Engineer: What surface does this minibinder cover on its target, a SUKH-3 domain-containing protein from Actinomycetes?

Analyst: A patch of strands and loops, edged by helix, mixing greasy side chains with polar groups. All structures and binding effects here are computed, not measured.

Engineer: The target sequence is: MGNRFPVEVERLLLVAGWSPGRAVEADPCLAAWRSLGLDAEAGPVDFVREFDGLFVRHPPYIDAAGVRHWDHTRFDVAGSVQGISPLMHREYSGLAGMDLYPVGENRWHATLLAGADGGLFCGVDNYLLGYFGRLDAVVAEICRGVRPVLVGEWELGSD

The starting binder is: SEEELRRRILKALRHVRPPLKGGYYYYDFETGEVLFYDYETGESYYDEDYTLEDYKEYLQWFLYMVFGVNPSIEDVEELLEAAGLL

Predicted complex (target, then binder):
Amino acid sequence: MGNRFPVEVERLLLVAGWSPGRAVEADPCLAAWRSLGLDAEAGPVDFVREFDGLFVRHPPYIDAAGVRHWDHTRFDVAGSVQGISPLMHREYSGLAGMDLYPVGENRWHATLLAGADGGLFCGVDNYLLGYFGRLDAVVAEICRGVRPVLVGEWELGSD
Amino acid sequence: SEEELRRRILKALRHVRPPLKGGYYYYDFETGEVLFYDYETGESYYDEDYTLEDYKEYLQWFLYMVFGVNPSIEDVEELLEAAGLL
């Protein structure tokens, strides 16, 4: 277990069923992505081979009133493809400037997406957020519930 | 500035649409209630299992993620009142 992940993150991943060298079948993910018109890309495929199917509980966080809250990341291509509307998928992809591959969701059904370049994004309503950095550090941030960076937003038409 | 951030937050709150499989929830200004818009039918209706408190919890999380603020539920209620939604 060298230094790929911080000890606390590695523990969360191990509890979720991850192990070094994990490789699940990607074919179901490829099939789900084709329903969005997406062709296979090495970055997204490599990601889901390692992480698809994991349910990772985040450490709790504390709000301004001292109330403890929880969240999780469910790595689930099939569920996230089913959960994202064509409009949202198109708009997030436009904001990212690349094809985006749904790879999971959180407690609130915000969509986690892998970019064609291997980056990671989170779609929240009409906003796209992005994680920046080396993949292992980004996975660690996701598992810890660290807030990503705002990439952009699209204008909602009514109001 | 803090004034500009608040303005952006109040504007965003009028359009927030918590997702669920097959649709999204939204605040209906005419009834003062949270409704579910169903993508398949194109209709809006009440989901009696989705409460206003669930909506506020989503907004609490949304404000953290998108705007980087750490509100309490009481802070969310104040913002909703200021936006004319509560």

Take P18R/Y64G. The binder's strand residue Pro18 has no steady contact, while Tyr64, in helix 2, rests on target Arg147 and hydrogen-bonds to it through the backbone. What is predicted?

Analyst: Improvement. Arg18 lies against target Trp108, and Gly64 keeps the backbone bond, which needs no side chain. Nearby, binder Arg17 gains a salt bridge to target Asp125. Neither mutation can be credited alone, and both carry forward as the running best.

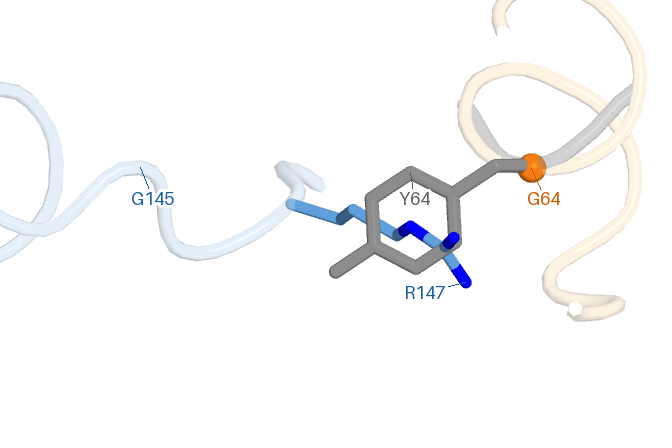
Y64G near target Gly145 and Arg147, with the old side chain gray, the new orange and target residues blue. Throughout, dashed lines are the polar contacts of just the one model drawn; the text goes by what most predictions agree on, which may be fewer bonds.

Engineer: In P19L/E57D, the binder's strand residue Pro19 touches target Asp125, and helix 2's Glu57 touches target Trp108 and salt-bridges Arg107. Relative to the running best, would this be expected to raise or lower binding?

Analyst: Raise it, most likely, and both carry forward. Leu19 nestles among target Met88, Trp154 and Leu156 and makes a backbone bond to Asp125. Leucine offers greasy reach and a backbone NH that proline lacks, which may outweigh Asp57 losing the salt bridge, though neither is isolated. Binder Arg18 and Lys21 now bond to the target backbone.

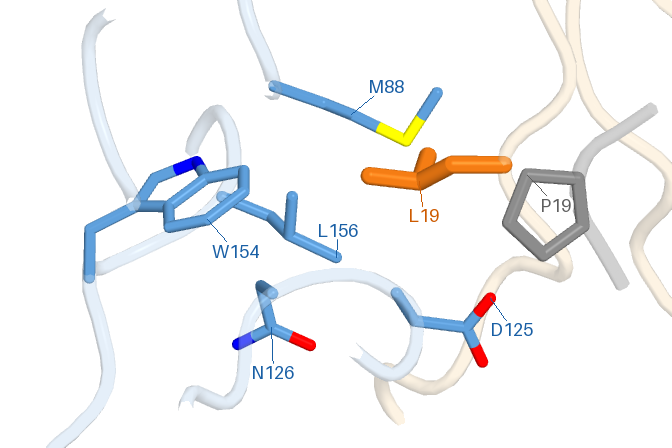
P19L with target Met88, Asp125, Trp154 and Leu156.

Engineer: Is K21R favourable or unfavourable? The binder's loop residue Lys21 bonds to the backbone of target Gln82 and touches Ser85.

Analyst: Neither; it looks neutral in the prediction, so Lys21 stays. Arginine bonds to the backbone of target Val81 instead, suggesting either long, positive donor can serve.

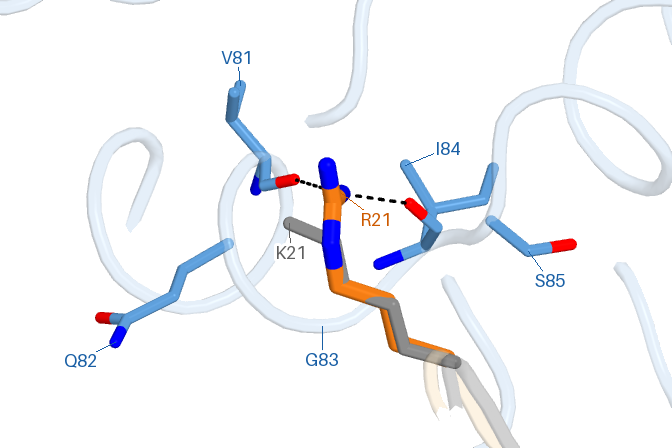
K21R beside target Val81, Gln82 and Ser85.

Engineer: Consider W61F/N70P. Binder Trp61, in helix 2, sits against target Trp108, Ala110 and Val124. The binder's loop residue Asn70 bonds to target Ile62's backbone and touches Asp63. Is the prediction a stronger binder, a weaker one, or no change?

Analyst: A far weaker binder, as modelled. Phe61 keeps those neighbours, but Pro70 only grazes the target, and binder Gln60 loses its bonds to target Asp63 and His69. Proline cannot donate a hydrogen bond, a plausible cause, though phenylalanine may contribute.

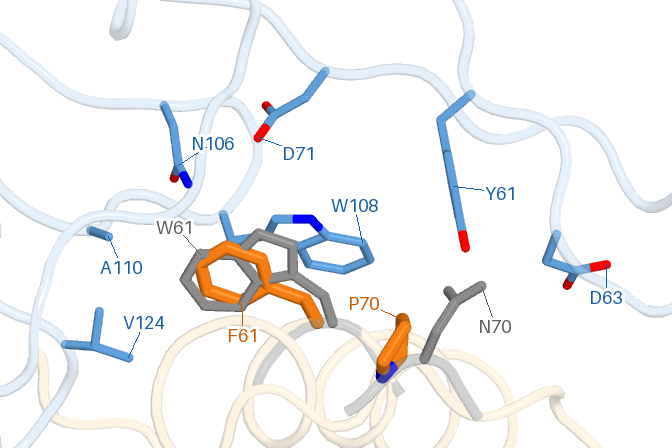
W61F/N70P with target Tyr61, Asp63, Trp108, Ala110 and Val124.

Engineer: What does N70V alone do, replacing that same link to target Ile62?

Analyst: Predicted binding becomes much weaker. Valine merely brushes target Asp63, and binder Gln60 again loses its bonds. The asparagine amide seems to secure this polar edge in a way neither valine nor proline can.

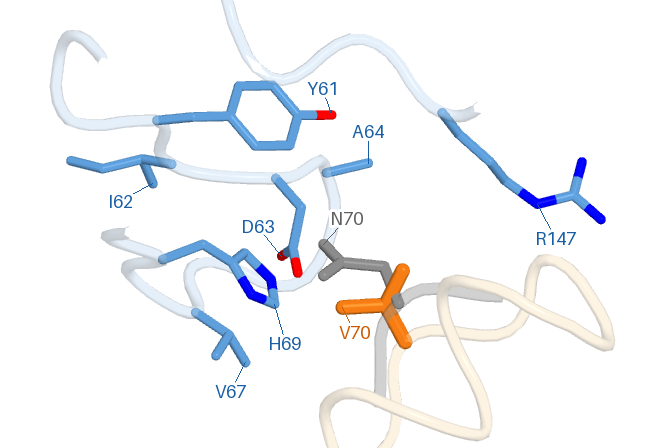
N70V near target Ile62, Asp63 and His69.

Engineer: Next is A12G/F62L. Binder Ala12, in helix 1, skims target Tyr127, while Phe62, in helix 2, leans on Tyr127 and Val124. The expected change?

Analyst: None, so neither is kept. Gly12 still skims the target, and Leu62 holds Val124 but gives up Tyr127. A smaller hydrophobic side chain apparently suffices in this pairing.

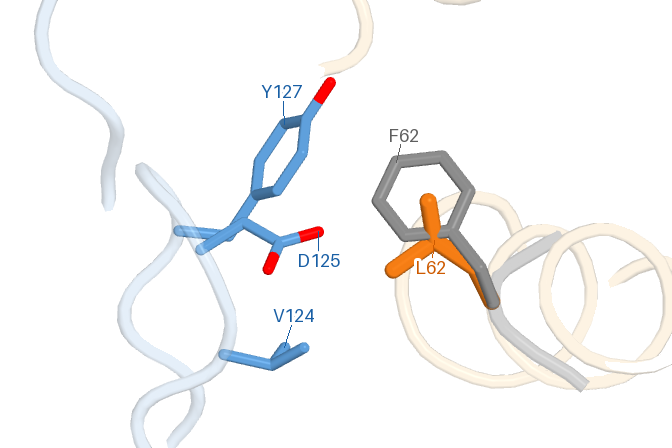
F62L against target Val124 and Tyr127.

Engineer: K21E/P71K replaces binder Lys21, bonded to target Gln82, and loop residue Pro71, which lightly touches target Asp63 and Ala64. Would predicted binding rise or fall?

Analyst: Fall steeply, most likely. The prediction settles on no reliable binding arrangement, so contacts cannot explain it. Glutamate cannot donate to a backbone carbonyl as lysine and arginine can, but losing proline's rigidity could also matter.

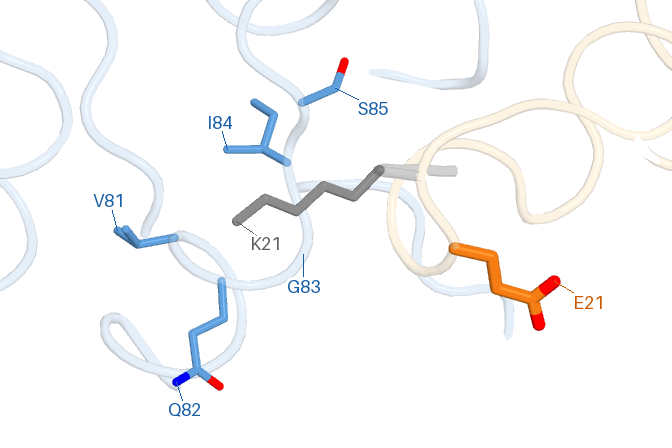
K21E superimposed on the running best's pose, beside target Gln82 and Ser85.

Engineer: Is W61K/V66W favourable or unfavourable? Binder Trp61 covers target Trp108, Ala110 and Val124, and Val66, also in helix 2, meets Val124 and Tyr127.

Analyst: Strongly unfavourable, by prediction. Lys61 bonds to target Tyr61 and salt-bridges Asp71, but leaves Ala110 and Val124 and approaches the like-charged Arg107. Trp66 reaches target Tyr127, Leu129 and Leu150. Charge at a greasy site, extra bulk, or both may disturb the helix's fit.

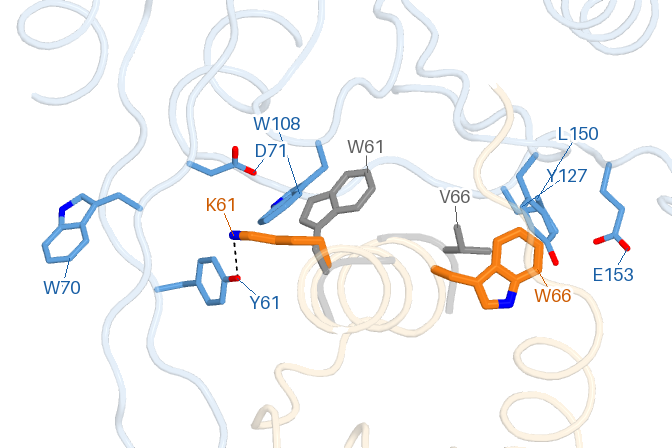
W61K/V66W with target Tyr61, Asp71, Trp108, Tyr127 and Leu150.

Engineer: In R17I/K21M, the binder's loop residue Arg17 rests on target Leu156, and Lys21 bonds to target Gln82. Is this modelled as a stronger, weaker or unchanged binder?

Analyst: Much weaker, as computed. Ile17 keeps Leu156, though binder Leu19 loses it. Met21 touches target Gly83 and Ser85 without a hydrogen bond. That missing donor is one suspect, and losing Arg17 is another.

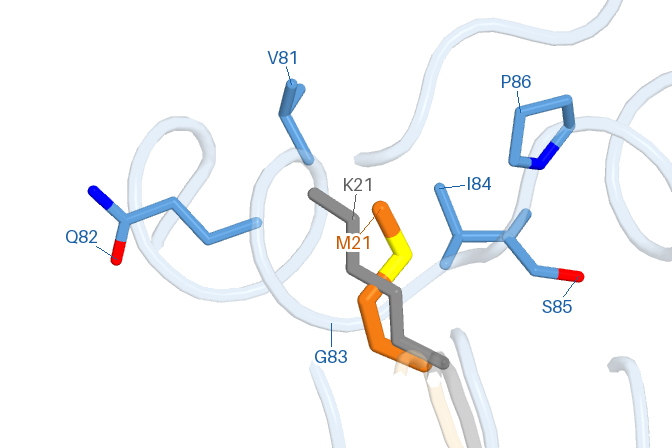
K21M beside target Gln82, Gly83 and Ser85.

Engineer: Binder Tyr58, in helix 2, lies against target Trp108 and bonds to Asp125. What consequence does Y58F have?

Analyst: Modelled binding becomes far weaker. The ring still meets Trp108, but the Asp125 bond disappears, as does binder Lys21's bond to Gln82. Only a hydroxyl is removed, so its pairing with the carboxylate probably helps position the binder.

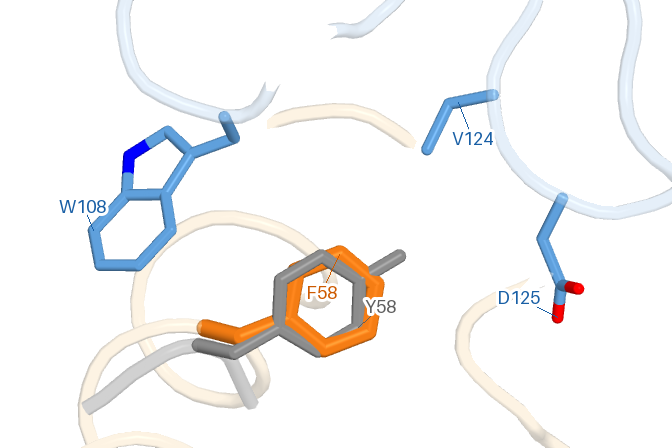
Y58F with target Trp108, Val124 and Asp125.

Engineer: Q60S/F67L alters helix 2, where binder Gln60 bonds to target Asp63 and His69, and Phe67 grazes target Tyr127. What is the forecast, briefly?

Analyst: Sharp decline. Ser60 hardly reaches His69, Leu67 has no lasting contact, and binder Asn70 loses its hold. Serine is probably too short, and Gln60 and Asn70 may support each other, although F67L could share the blame.

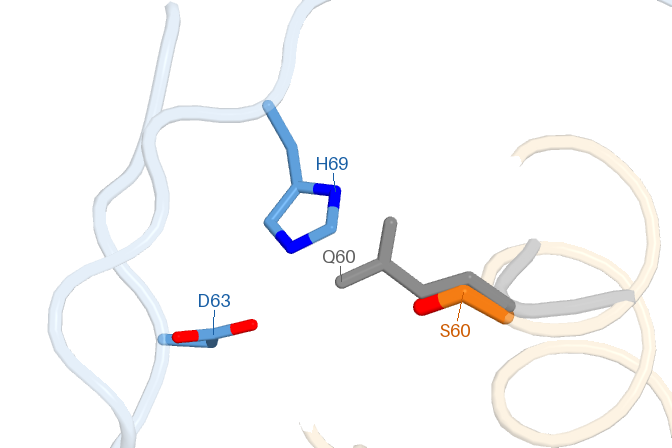
Q60S near target Asp63 and His69.

Engineer: Is R17L/K21M predicted to raise or lower binding? Again, binder Arg17 touches target Leu156 and Lys21 bonds to target Gln82.

Analyst: Lower it greatly, most likely. Leu17 retains Leu156, while Met21 touches only target Gly83. Greasy contact seems a poor substitute for these positive side chains, but their effects remain entangled.

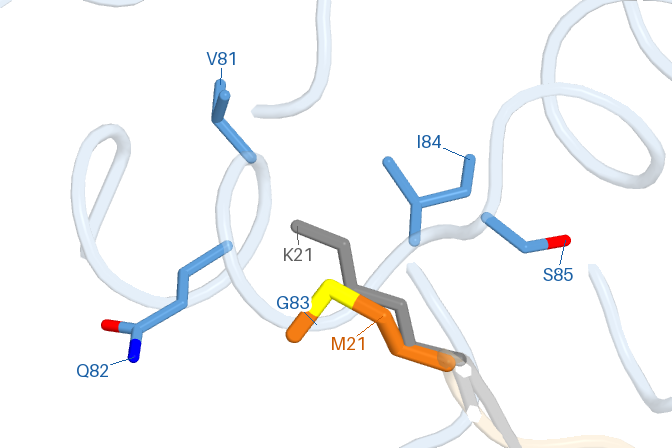
K21M alongside target Gln82, Gly83 and Ser85.

Engineer: K21R/N70P replaces binder Lys21 and Asn70, bonded to the backbone of target Gln82 and Ile62 respectively. Favourable or unfavourable?

Analyst: Very unfavourable in the model. Arg21 touches target Gln82 and Gly83 without bonding, and Pro70 makes no steady contact. Since K21R alone looks neutral, losing Asn70 is the likelier cause.

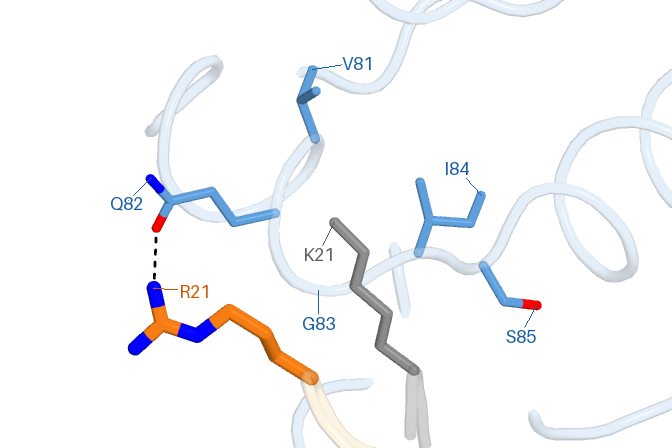
K21R next to target Val81, Gln82 and Gly83.

Engineer: Binder Arg18 bonds to the backbone of target Trp108. Is R18A expected to give a stronger binder, a weaker one, or no change?

Analyst: A weaker one, by prediction, though the drop is milder than with Y58F. Ala18 has no stable contact, and binder Lys21 loses its bond too. Arginine's long reach probably helps tether this strand.

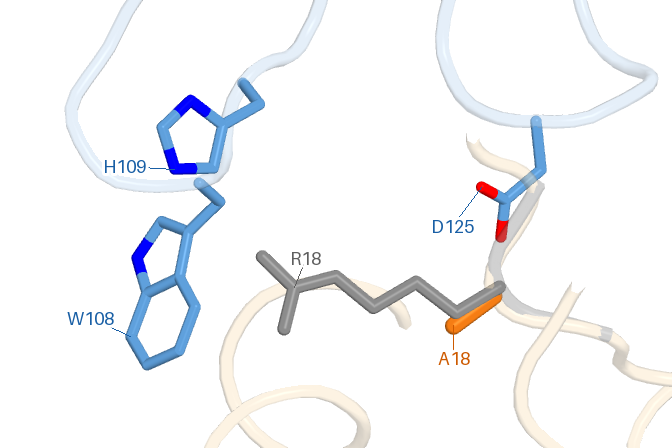
R18A near target Trp108, His109 and Asp125.

Engineer: The binder's loop residue Val16 just brushes target Asp125. What does V16Q do?

Analyst: Predicted binding becomes stronger, and the mutation is kept. Gln16 hydrogen-bonds to Asp125, and binder Tyr58 now packs against that aspartate too. An amide likely suits the carboxylate better than a nonpolar group does.

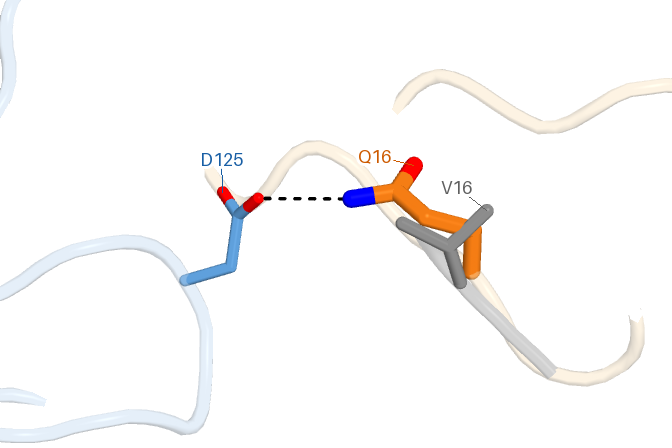
V16Q beside target Asp125.

Engineer: Which design is best overall?

Analyst: The one carrying V16Q/P18R/P19L/E57D/Y64G, with a confidently modelled interface and far better predicted binding than the start.

Its sequence is: SEEELRRRILKALRHQRRLLKGGYYYYDFETGEVLFYDYETGESYYDEDYTLEDYKDYLQWFLGMVFGVNPSIEDVEELLEAAGLL

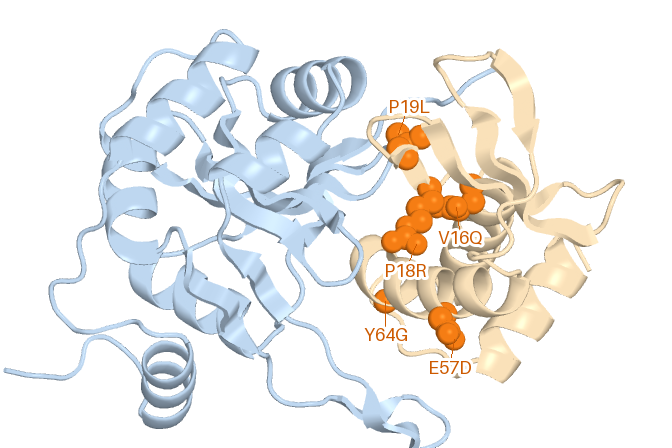
The final complex, with the target pale blue, the binder pale orange and side chains that differ from the start as orange spheres.

Engineer: What does this target want from a binder?

Analyst: The predictions favour hydrogen-bond donors around target Asp125, supplied by binder Gln16, Tyr58 and the Leu19 backbone. They favour long, positive donors at binder positions 18 and 21, facing the target backbone, and amides at 60 and 70, beside target Ile62, Asp63 and His69.

Hydrophobic contact comes from binder Leu19, against target Met88, Trp154 and Leu156, and from binder Trp61, Phe62, Met65 and Val66, over the target patch around Val124 and Tyr127. Evidence for these comes only from paired mutations, and Met65 is untested.

The clearest things to avoid are losing the binder's Tyr58 hydroxyl, Asn70 amide or Arg18 side chain. Paired mutations also caution against shortening Gln60, making both 17 and 21 greasy, putting an acid at 21, or combining charge at 61 with bulk at 66.